# Designing an antibody Fv against a bacterial TusA family sulfurtransferase

The starting design was an antibody Fv set against the loops of a bacterial TusA family sulfurtransferase, with both VH and VL in contact. The structures and binding effects described here all come from computation, and none was measured.

Target: MSEAPLAVDGELDTFGMCCPMPIYATSQKLKELAAGQVLKVSSDDPGFLKDLPAWCKQTGNPCLRIGEEESGEYVGYVCKQ

Starting design: VH: QVQLQQSRAELARPGASVKMSCKASGYNFFGMMIQWVKQRPGQALEWIGYIMPFYGKSKNNQKFKDKATLTADKSSSTAYMQLSSLTSDDSAVYYCARYFNGLAYWGQGTTLTVSS VL: DIVLTQSPAILSVTPGDSVSLSCRASQSRTNNPHWYQQRSHESPRLLITYNNNLASGIPSRFSGNGSGTDFTLNINSVETEDFGMYFCQQRIGLRLTFGGGTKLEIK

In silico complex, binder last:
């Protein structure tokens, strides 16, 4: 039911962006992080739920968590590899 | 480079409906949402809702749930807002805007006057 | 629901004065506000993003700061073109909320 909070090293808000822009913005922001660091990404794009895990799998940057918040936004956590 | 051109001023009678437009030019009409904002004379900005052209999906502020209908047309790169059951309280300037790290791009506004 | 309260409602100043405009949120959030300027008979113009980032083309006399529930827009050495309305805005989830505005007027 509830999940433990993840420690985050960076945050990115992609509100107002639609496919593929949230993923592109995520890729750019991850360049600012060191290996092992975690980026929290927020999106209002329903496609984010599918696109982020797929991109993470293809690029080898683990998607540690992704889901819809009570507020209605989508939040993903990506570990920089 | 992004421009939002809104339709001209409207004059309407109570009880009628009007449909105003917001034509986008520049990049990627489908890649961003279009926000709609109301401002009555001398008053604050009030968020109406948004349309996601890629999905044809909208979300309204609860206050405008039965007042405003938001749509988009891909072929003309145009977002629309229809206001129904007009009253004098609907007299305002209505803006469309594009959210990109804040409301970075605004249309020029469409003035609606509702008079008997 | 988050309410944004801006104060003062009206601020009368002379060109050259430095001023601070307040935006207070009813609850603490991690979403930093944006600030907009609206001159008479014009559309709003984005000034500041995410509390403290100057938007493209905005003069450096504008700045933002604050945290938690208390945010401030600063204008150093007000110029004649700066008179008008100023709004703060937050995004909470999928919703946008504006403050009531501060009118900056010539004394």
């Amino acid at each position: 039911m509830s999940e433990a909070p993840l420690a985050v090293d960076g945050e990115l808000d992609t509100f107002g962006m639609c496919c593929p822009m949230p993923i592109y913005a995520t890729s750019q922001k991850l360049k600012e992080l060191a290996a092992g660091q975690v980026l929290k990404v927020s999106s209002d794009d329903p496609g984010f739920l599918k696109d982020l895990p797929a991109w993470c799998k293809q690029t080898g940057n683990p998607c540690l968590r992704i889901g819809e918040e009570e507020s209605g936004e989508y939040v993903g956590y990506v570990c920089k590899q | 480079q992004v421009q939002l051109q809104q339709s001209r001023a409207e004059l309407a009678r109570p009880g009628a409906s009007v449909k105003m437009s917001c034509k986008a030019s520049g990049y990627n009409f489908f890649g961003m949402m279009i926000q709609w904002v109301k401002q009555r004379p001398g008053q604050a900005l009030e968020w109406i809702g948004y349309i996601m052209p890629f999905y044809g999906k909208s979300k309204n502020n609860q206050k405008f749930k039965d007042k405003a209908t938001l749509t988009a047309d891909k072929s003309s790169s145009t977002a629309y807002m229809q206001l129904s059951s007009l009253t004098s309280d609907d007299s305002a300037v209505y803006y469309c805007a594009r959210y990109f790290n804040g409301l970075a791009y605004w249309g020029q506004g469409t003035t609606l006057t509702v008079s008997s | 629901d988050i309410v944004l309260t801006q104060s003062p409602a009206i601020l009368s100043v002379t060109p050259g004065d430095s001023v601070s405009l307040s935006c207070r949120a009813s609850q603490s959030r991690t979403n930093n506000p944006h600030w907009y300027q609206q001159r008479s008979h014009e559309s709003p113009r984005l000034l500041i993003t995410y509390n403290n980032n100057l938007a493209s083309g905005i003069p450096s006399r504008f700045s933002g700061n604050g945290s938690g529930t208390d945010f401030t827009l600063n204008i150093n050495s007000v110029e004649t073109e700066d008179f008008g309305m100023y709004f703060c805005q937050q995004r909470i989830g999928l919703r946008l909320t504006f403050g009531g505005g501060t009118k900056l007027e010539i004394k």

Numbering is sequential along each chain. VH Gly31 and Met33 made backbone hydrogen bonds to target Cys18 and Gly16, respectively, while VH Met52 and Tyr55 lay against the target's Asp44–Gly47 loop. Target Phe15 was surrounded by VH Tyr99, VL Arg91 and VL Leu96, and VL Arg91 also formed salt bridges with target Asp13 and Glu73.

Each mutant was built on, and compared with, the best design so far, called the template.

## 1. VH Y99L + VH F100Y + VL R91T

The predicted effect was strongly negative, and the template stayed. VH Tyr99 and VL Arg91 had both rested against target Phe15, while VH Phe100 only grazed target Met17. The mutant could not be placed reliably, so its contacts are unknown. Removing an aromatic ring and a positive charge around Phe15 may have been too much, but no single change can be blamed.

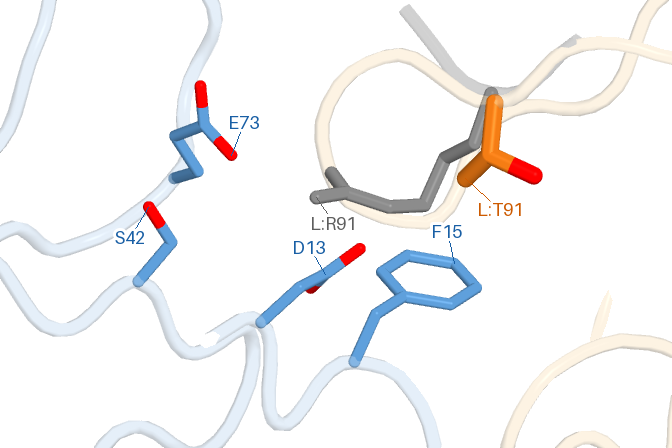
VL R91T with the mutant laid onto the earlier pose, near target Asp13, Phe15, Ser42 and Glu73 (old side chain gray, new orange, target blue). These views use one predicted model apiece and draw its polar contacts as dashes; the description keeps to bonds found in a majority of the models.

## 2. VH M32F

This change had a large positive predicted effect and gave a new template. In CDR-H1, Met32 had only brushed target Gly16 and Cys18, whereas Phe32 packed against target Met17 and Met21. Methionines make good partners for an aromatic ring, which probably covered this greasy patch better. Elsewhere, VH Met52 picked up target Asp44, while VL Tyr50 and Leu94 lost their packing with target Asp13 and Glu73, respectively.

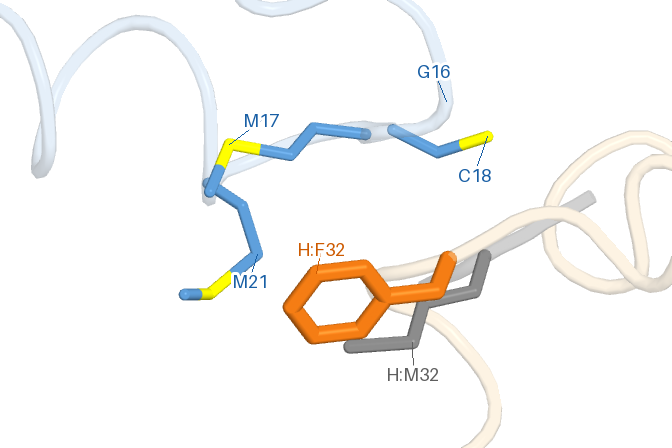
VH M32F beside target Gly16, Met17, Cys18 and Met21.

## 3. VH G31F + VH F54L + VH F100N

Together these had a positive predicted effect, and all were carried forward. VH Phe31 kept the backbone hydrogen bond to target Cys18 and added packing on Pro20 and Met21, which glycine could not offer. VH Leu54 touched both target cysteines, where Phe54 had packed only on Cys19. VH Asn100 largely gave up the contact Phe100 had by then made with target Met17. Broader nonpolar coverage is a plausible explanation, though the credit belongs to the set.

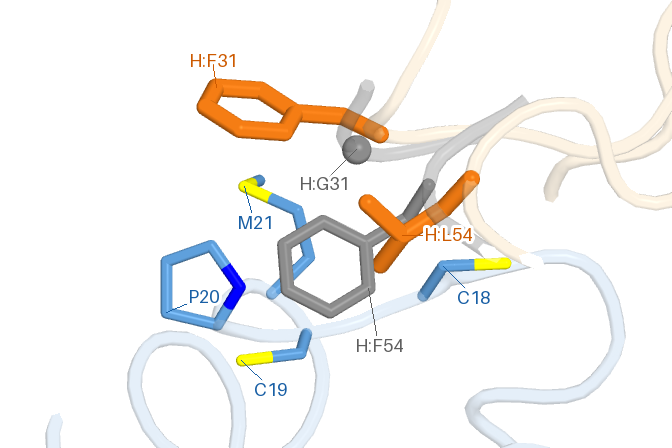
VH G31F and F54L around target Cys18, Cys19, Pro20 and Met21.

## 4. VH F31I + VH N101L + VL R91Y

Here the predicted effect was sharply negative, and nothing was kept. No dependable binding arrangement emerged. VH Phe31 had covered target Pro20 and Met21, VH Asn101 had skimmed target Asp13, and VL Arg91 had paired with Asp13 and Glu73. Tyrosine cannot supply that charge, and isoleucine is smaller than phenylalanine, so either could have contributed.

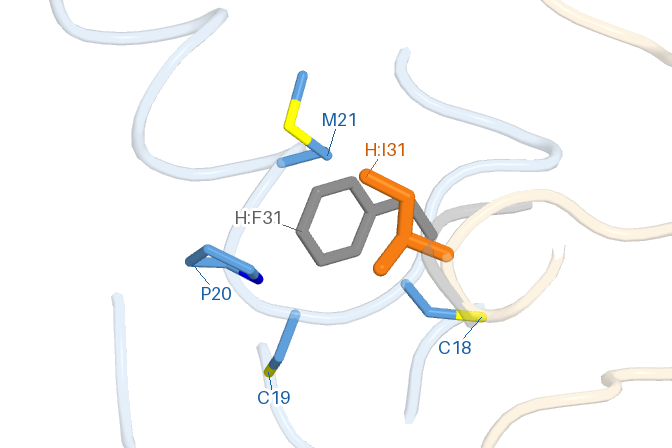
VH F31I near target Cys18, Cys19, Pro20 and Met21.

## 5. VH L54W + VH Y55V + VH Y99L

The template survived this mutant, whose predicted effect was strongly negative. In CDR-H2, Tyr55 had hydrogen-bonded to target Asp45 and packed on Cys18, Asp45 and Pro46, but Val55 held no stable contact. VH Trp54 kept only target Cys18, and VH Met52 lost Cys18, Asp44 and Pro46. VH Leu99 still reached target Phe15. CDR-H2 appears to have loosened, and new VL contacts with target Glu11 and Lys40 did not compensate.

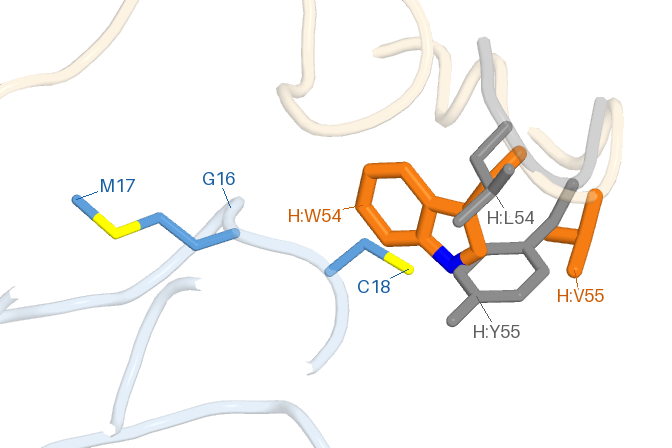
VH Y55V and L54W with the old binder laid onto the new pose, near target Gly16, Met17 and Cys18.

## 6. VL N32R

The predicted effect was neutral, so the template kept its asparagine. Neither side chain at this CDR-L1 position made lasting contact with the target. The added positive charge presumably found no partner within reach.

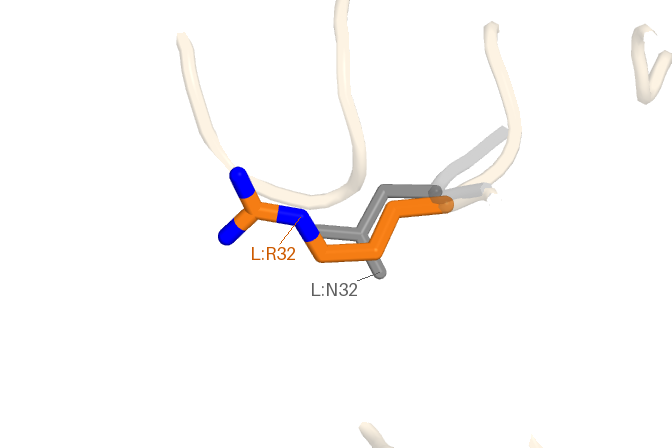
VL N32R, with no target residue close enough to be drawn.

## 7. VH Y99S + VH N101R + VL L94I

A large negative effect was predicted, and these changes were dropped. VH Ser99 only grazed target Phe15 and Gly16, where tyrosine had packed on Phe15. VL Ile94 traded leucine's packing on target Gly72 and Glu73 for faint contacts, and VH Arg101 merely brushed target Leu12. VH Met33 also lost Phe15. The thinner packing around that ring may explain the result.

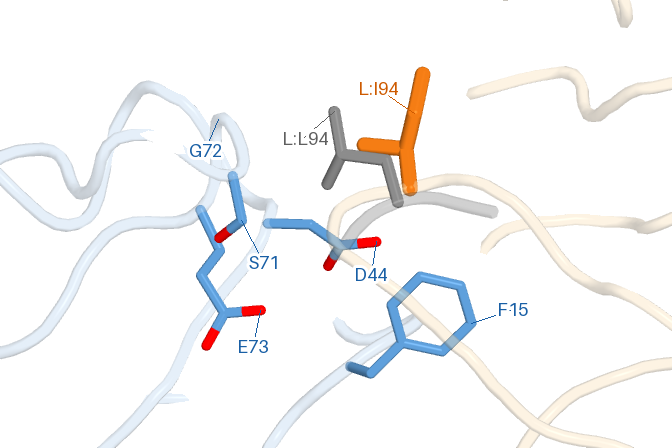
VL L94I among target Phe15, Asp44, Ser71, Gly72 and Glu73.

## 8. VH F30T

This mutant became the template, with a positive predicted effect. In CDR-H1, Phe30 had hardly touched target Cys18, and Thr30 was similarly marginal beside Cys18 and Cys19. The contacts do not explain the gain. A small polar residue may simply suit this edge position better than a bulky ring.

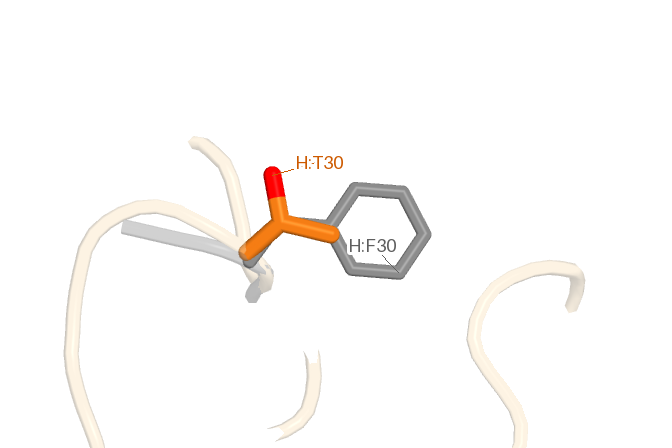
VH F30T, with no target residue near enough to appear.

## 9. VH T30N + VH F32L + VL Y50F

The combination had a negative predicted effect and was set aside. VH Leu32 kept target Met17 but lost Met21. VL Tyr50, which now hydrogen-bonded to target Asp13, became a phenylalanine with no hydroxyl to make that bond. VH Asn30 remained peripheral, like the threonine. Either lost interaction could account for the decline.

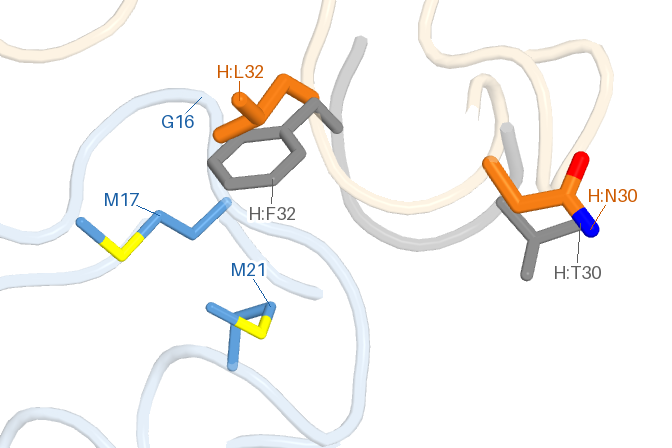
VH F32L and T30N near target Gly16, Met17 and Met21.

## 10. VH Y55K

On its own, this change had a strongly negative predicted effect, leaving the template in place. VH Tyr55 had hydrogen-bonded to target Asp45 and lain against Asp45 and Pro46. Lysine might seem a natural partner for the aspartate, yet it formed no persistent contact, and VH Leu54 lost target Cys18 as well. The site seems to reward a rigid ring carrying a hydroxyl more than a flexible positive charge.

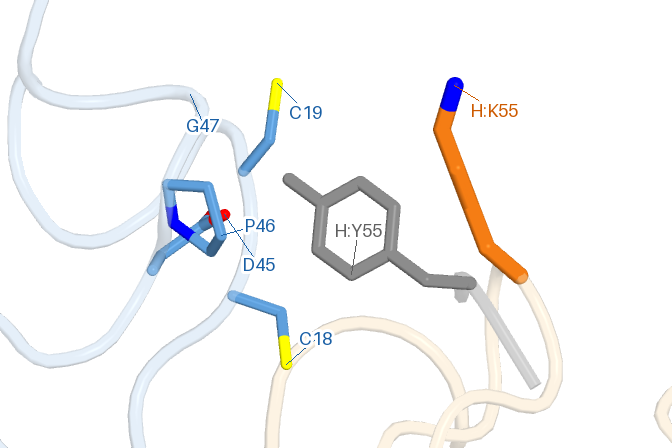
VH Y55K beside target Cys18, Cys19, Asp45, Pro46 and Gly47.

## 11. VH F32K

The predicted effect was again large and negative, and VH Phe32 stayed. Lysine still packed on target Met17 but, like leucine, missed Met21. It also brought a charge to a nonpolar patch. Together with M32F, this suggests that spanning both methionines is what makes phenylalanine valuable.

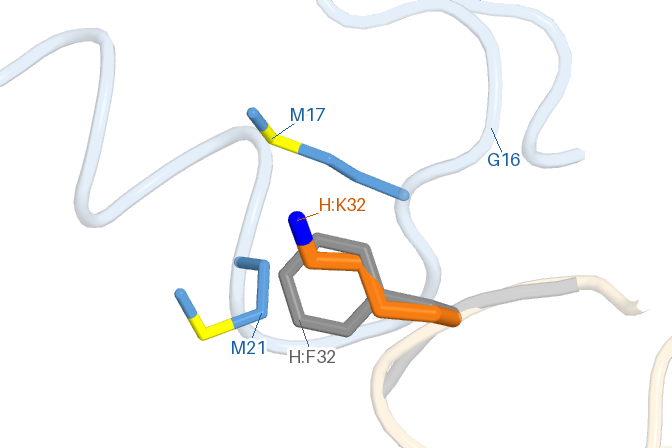
VH F32K next to target Gly16, Met17 and Met21.

## 12. VL R91T

Tested alone, this change produced a strongly negative predicted effect and was not kept. In CDR-L3, Thr91 preserved the packing on target Phe15 but lost arginine's salt bridges to Asp13 and Glu73. A new hydrogen bond from VL Asn31 to target Glu11 did not make up for them. The acidic pair apparently needs a long, positively charged partner.

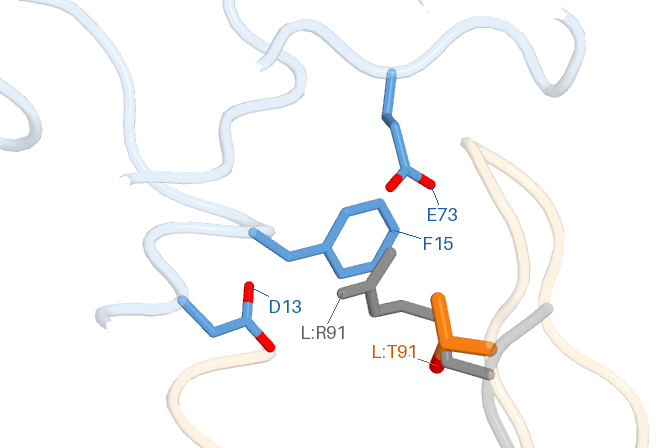
VL R91T facing target Asp13, Phe15 and Glu73.

## 13. VL R91G

Glycine also had a negative predicted effect, though a smaller one, and the template was unchanged. VL Gly91 lost both the salt bridges and the packing on target Phe15. The contacts do not explain why it fared better than threonine, but both results point to the value of arginine's charge.

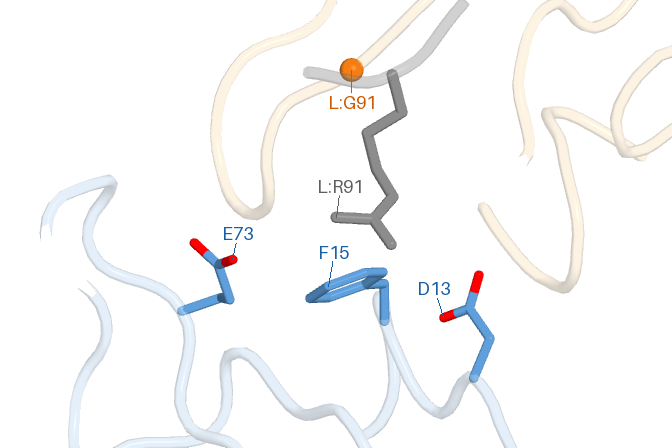
VL R91G near target Asp13, Phe15 and Glu73.

## 14. VH F32W + VH Y55Q + VH Y99D

These changes were discarded after a strongly negative predicted effect. The mutant had no trustworthy pose. The replaced VH rings had served separate target sites: Phe32 at Met17 and Met21, Tyr55 at Asp45 and Pro46, and Tyr99 at Phe15. Aspartate is a poor chemical match for a phenyl ring and glutamine lacks tyrosine's flat face, so this result says little about tryptophan itself.

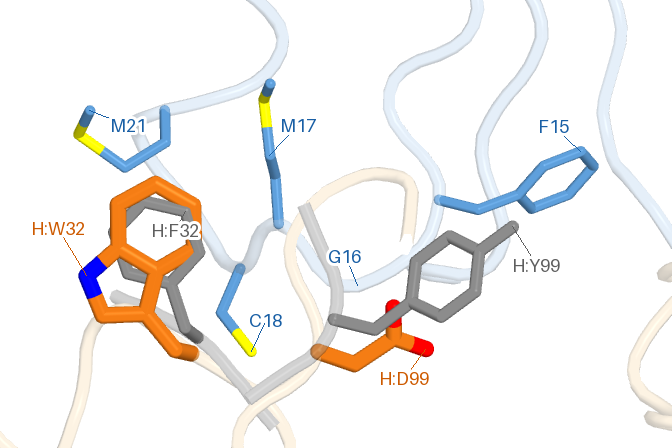
VH F32W and Y99D around target Phe15, Gly16, Met17, Cys18 and Met21.

## 15. VH N100Q + VL Y50M + VL R91Q

The predicted effect came out negative, and the template held. VH Gln100 packed on target Met17, which asparagine had only grazed. However, VL Met50 lost the hydrogen bond to target Asp13, and VL Gln91 kept target Phe15 without the salt bridges. Stripping the acidic patch of these partners probably outweighed the extra packing.

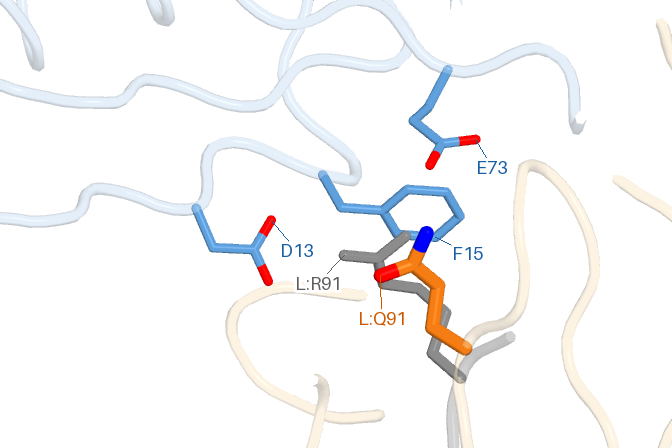
VL R91Q beside target Asp13, Phe15 and Glu73.

## The best design and what this target wants

The best design was mutant 8, carrying VH F30T + G31F + M32F + F54L + F100N with VL unchanged. Its predicted effect relative to the start was strongly positive, and its interface was modelled with confidence.

Best design: VH: QVQLQQSRAELARPGASVKMSCKASGYNFTFFMIQWVKQRPGQALEWIGYIMPLYGKSKNNQKFKDKATLTADKSSSTAYMQLSSLTSDDSAVYYCARYNNGLAYWGQGTTLTVSS VL: DIVLTQSPAILSVTPGDSVSLSCRASQSRTNNPHWYQQRSHESPRLLITYNNNLASGIPSRFSGNGSGTDFTLNINSVETEDFGMYFCQQRIGLRLTFGGGTKLEIK

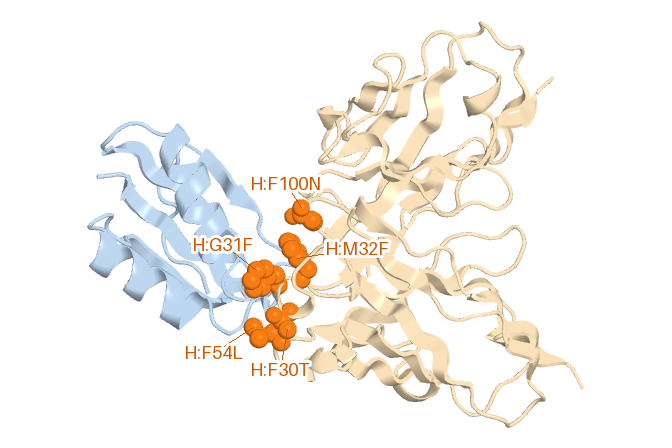
The whole complex, with the target pale blue, the binder pale orange and side chains that differ from the start as orange spheres.

The predictions favor nonpolar cover over the target's Met17–Met21 stretch. Phenylalanine at VH 32 has the clearest support. VH Phe31 and Leu54 extend the coverage, although their benefit was seen only in combination. The backbones of VH 31 and 33 hydrogen-bond to target Cys18 and Gly16, and threonine is preferred to phenylalanine at VH 30.

They also favor tyrosine at VH 55 against target Asp45 and Pro46, and arginine at VL 91 between target Asp13 and Glu73. VL Tyr50 at target Asp13 and VH Tyr99 at target Phe15 look worth keeping, though neither was changed alone.

On these predictions, the things to avoid are lysine at VH 32 or 55, losing the positive charge at VL 91, and thinning the packing around target Phe15.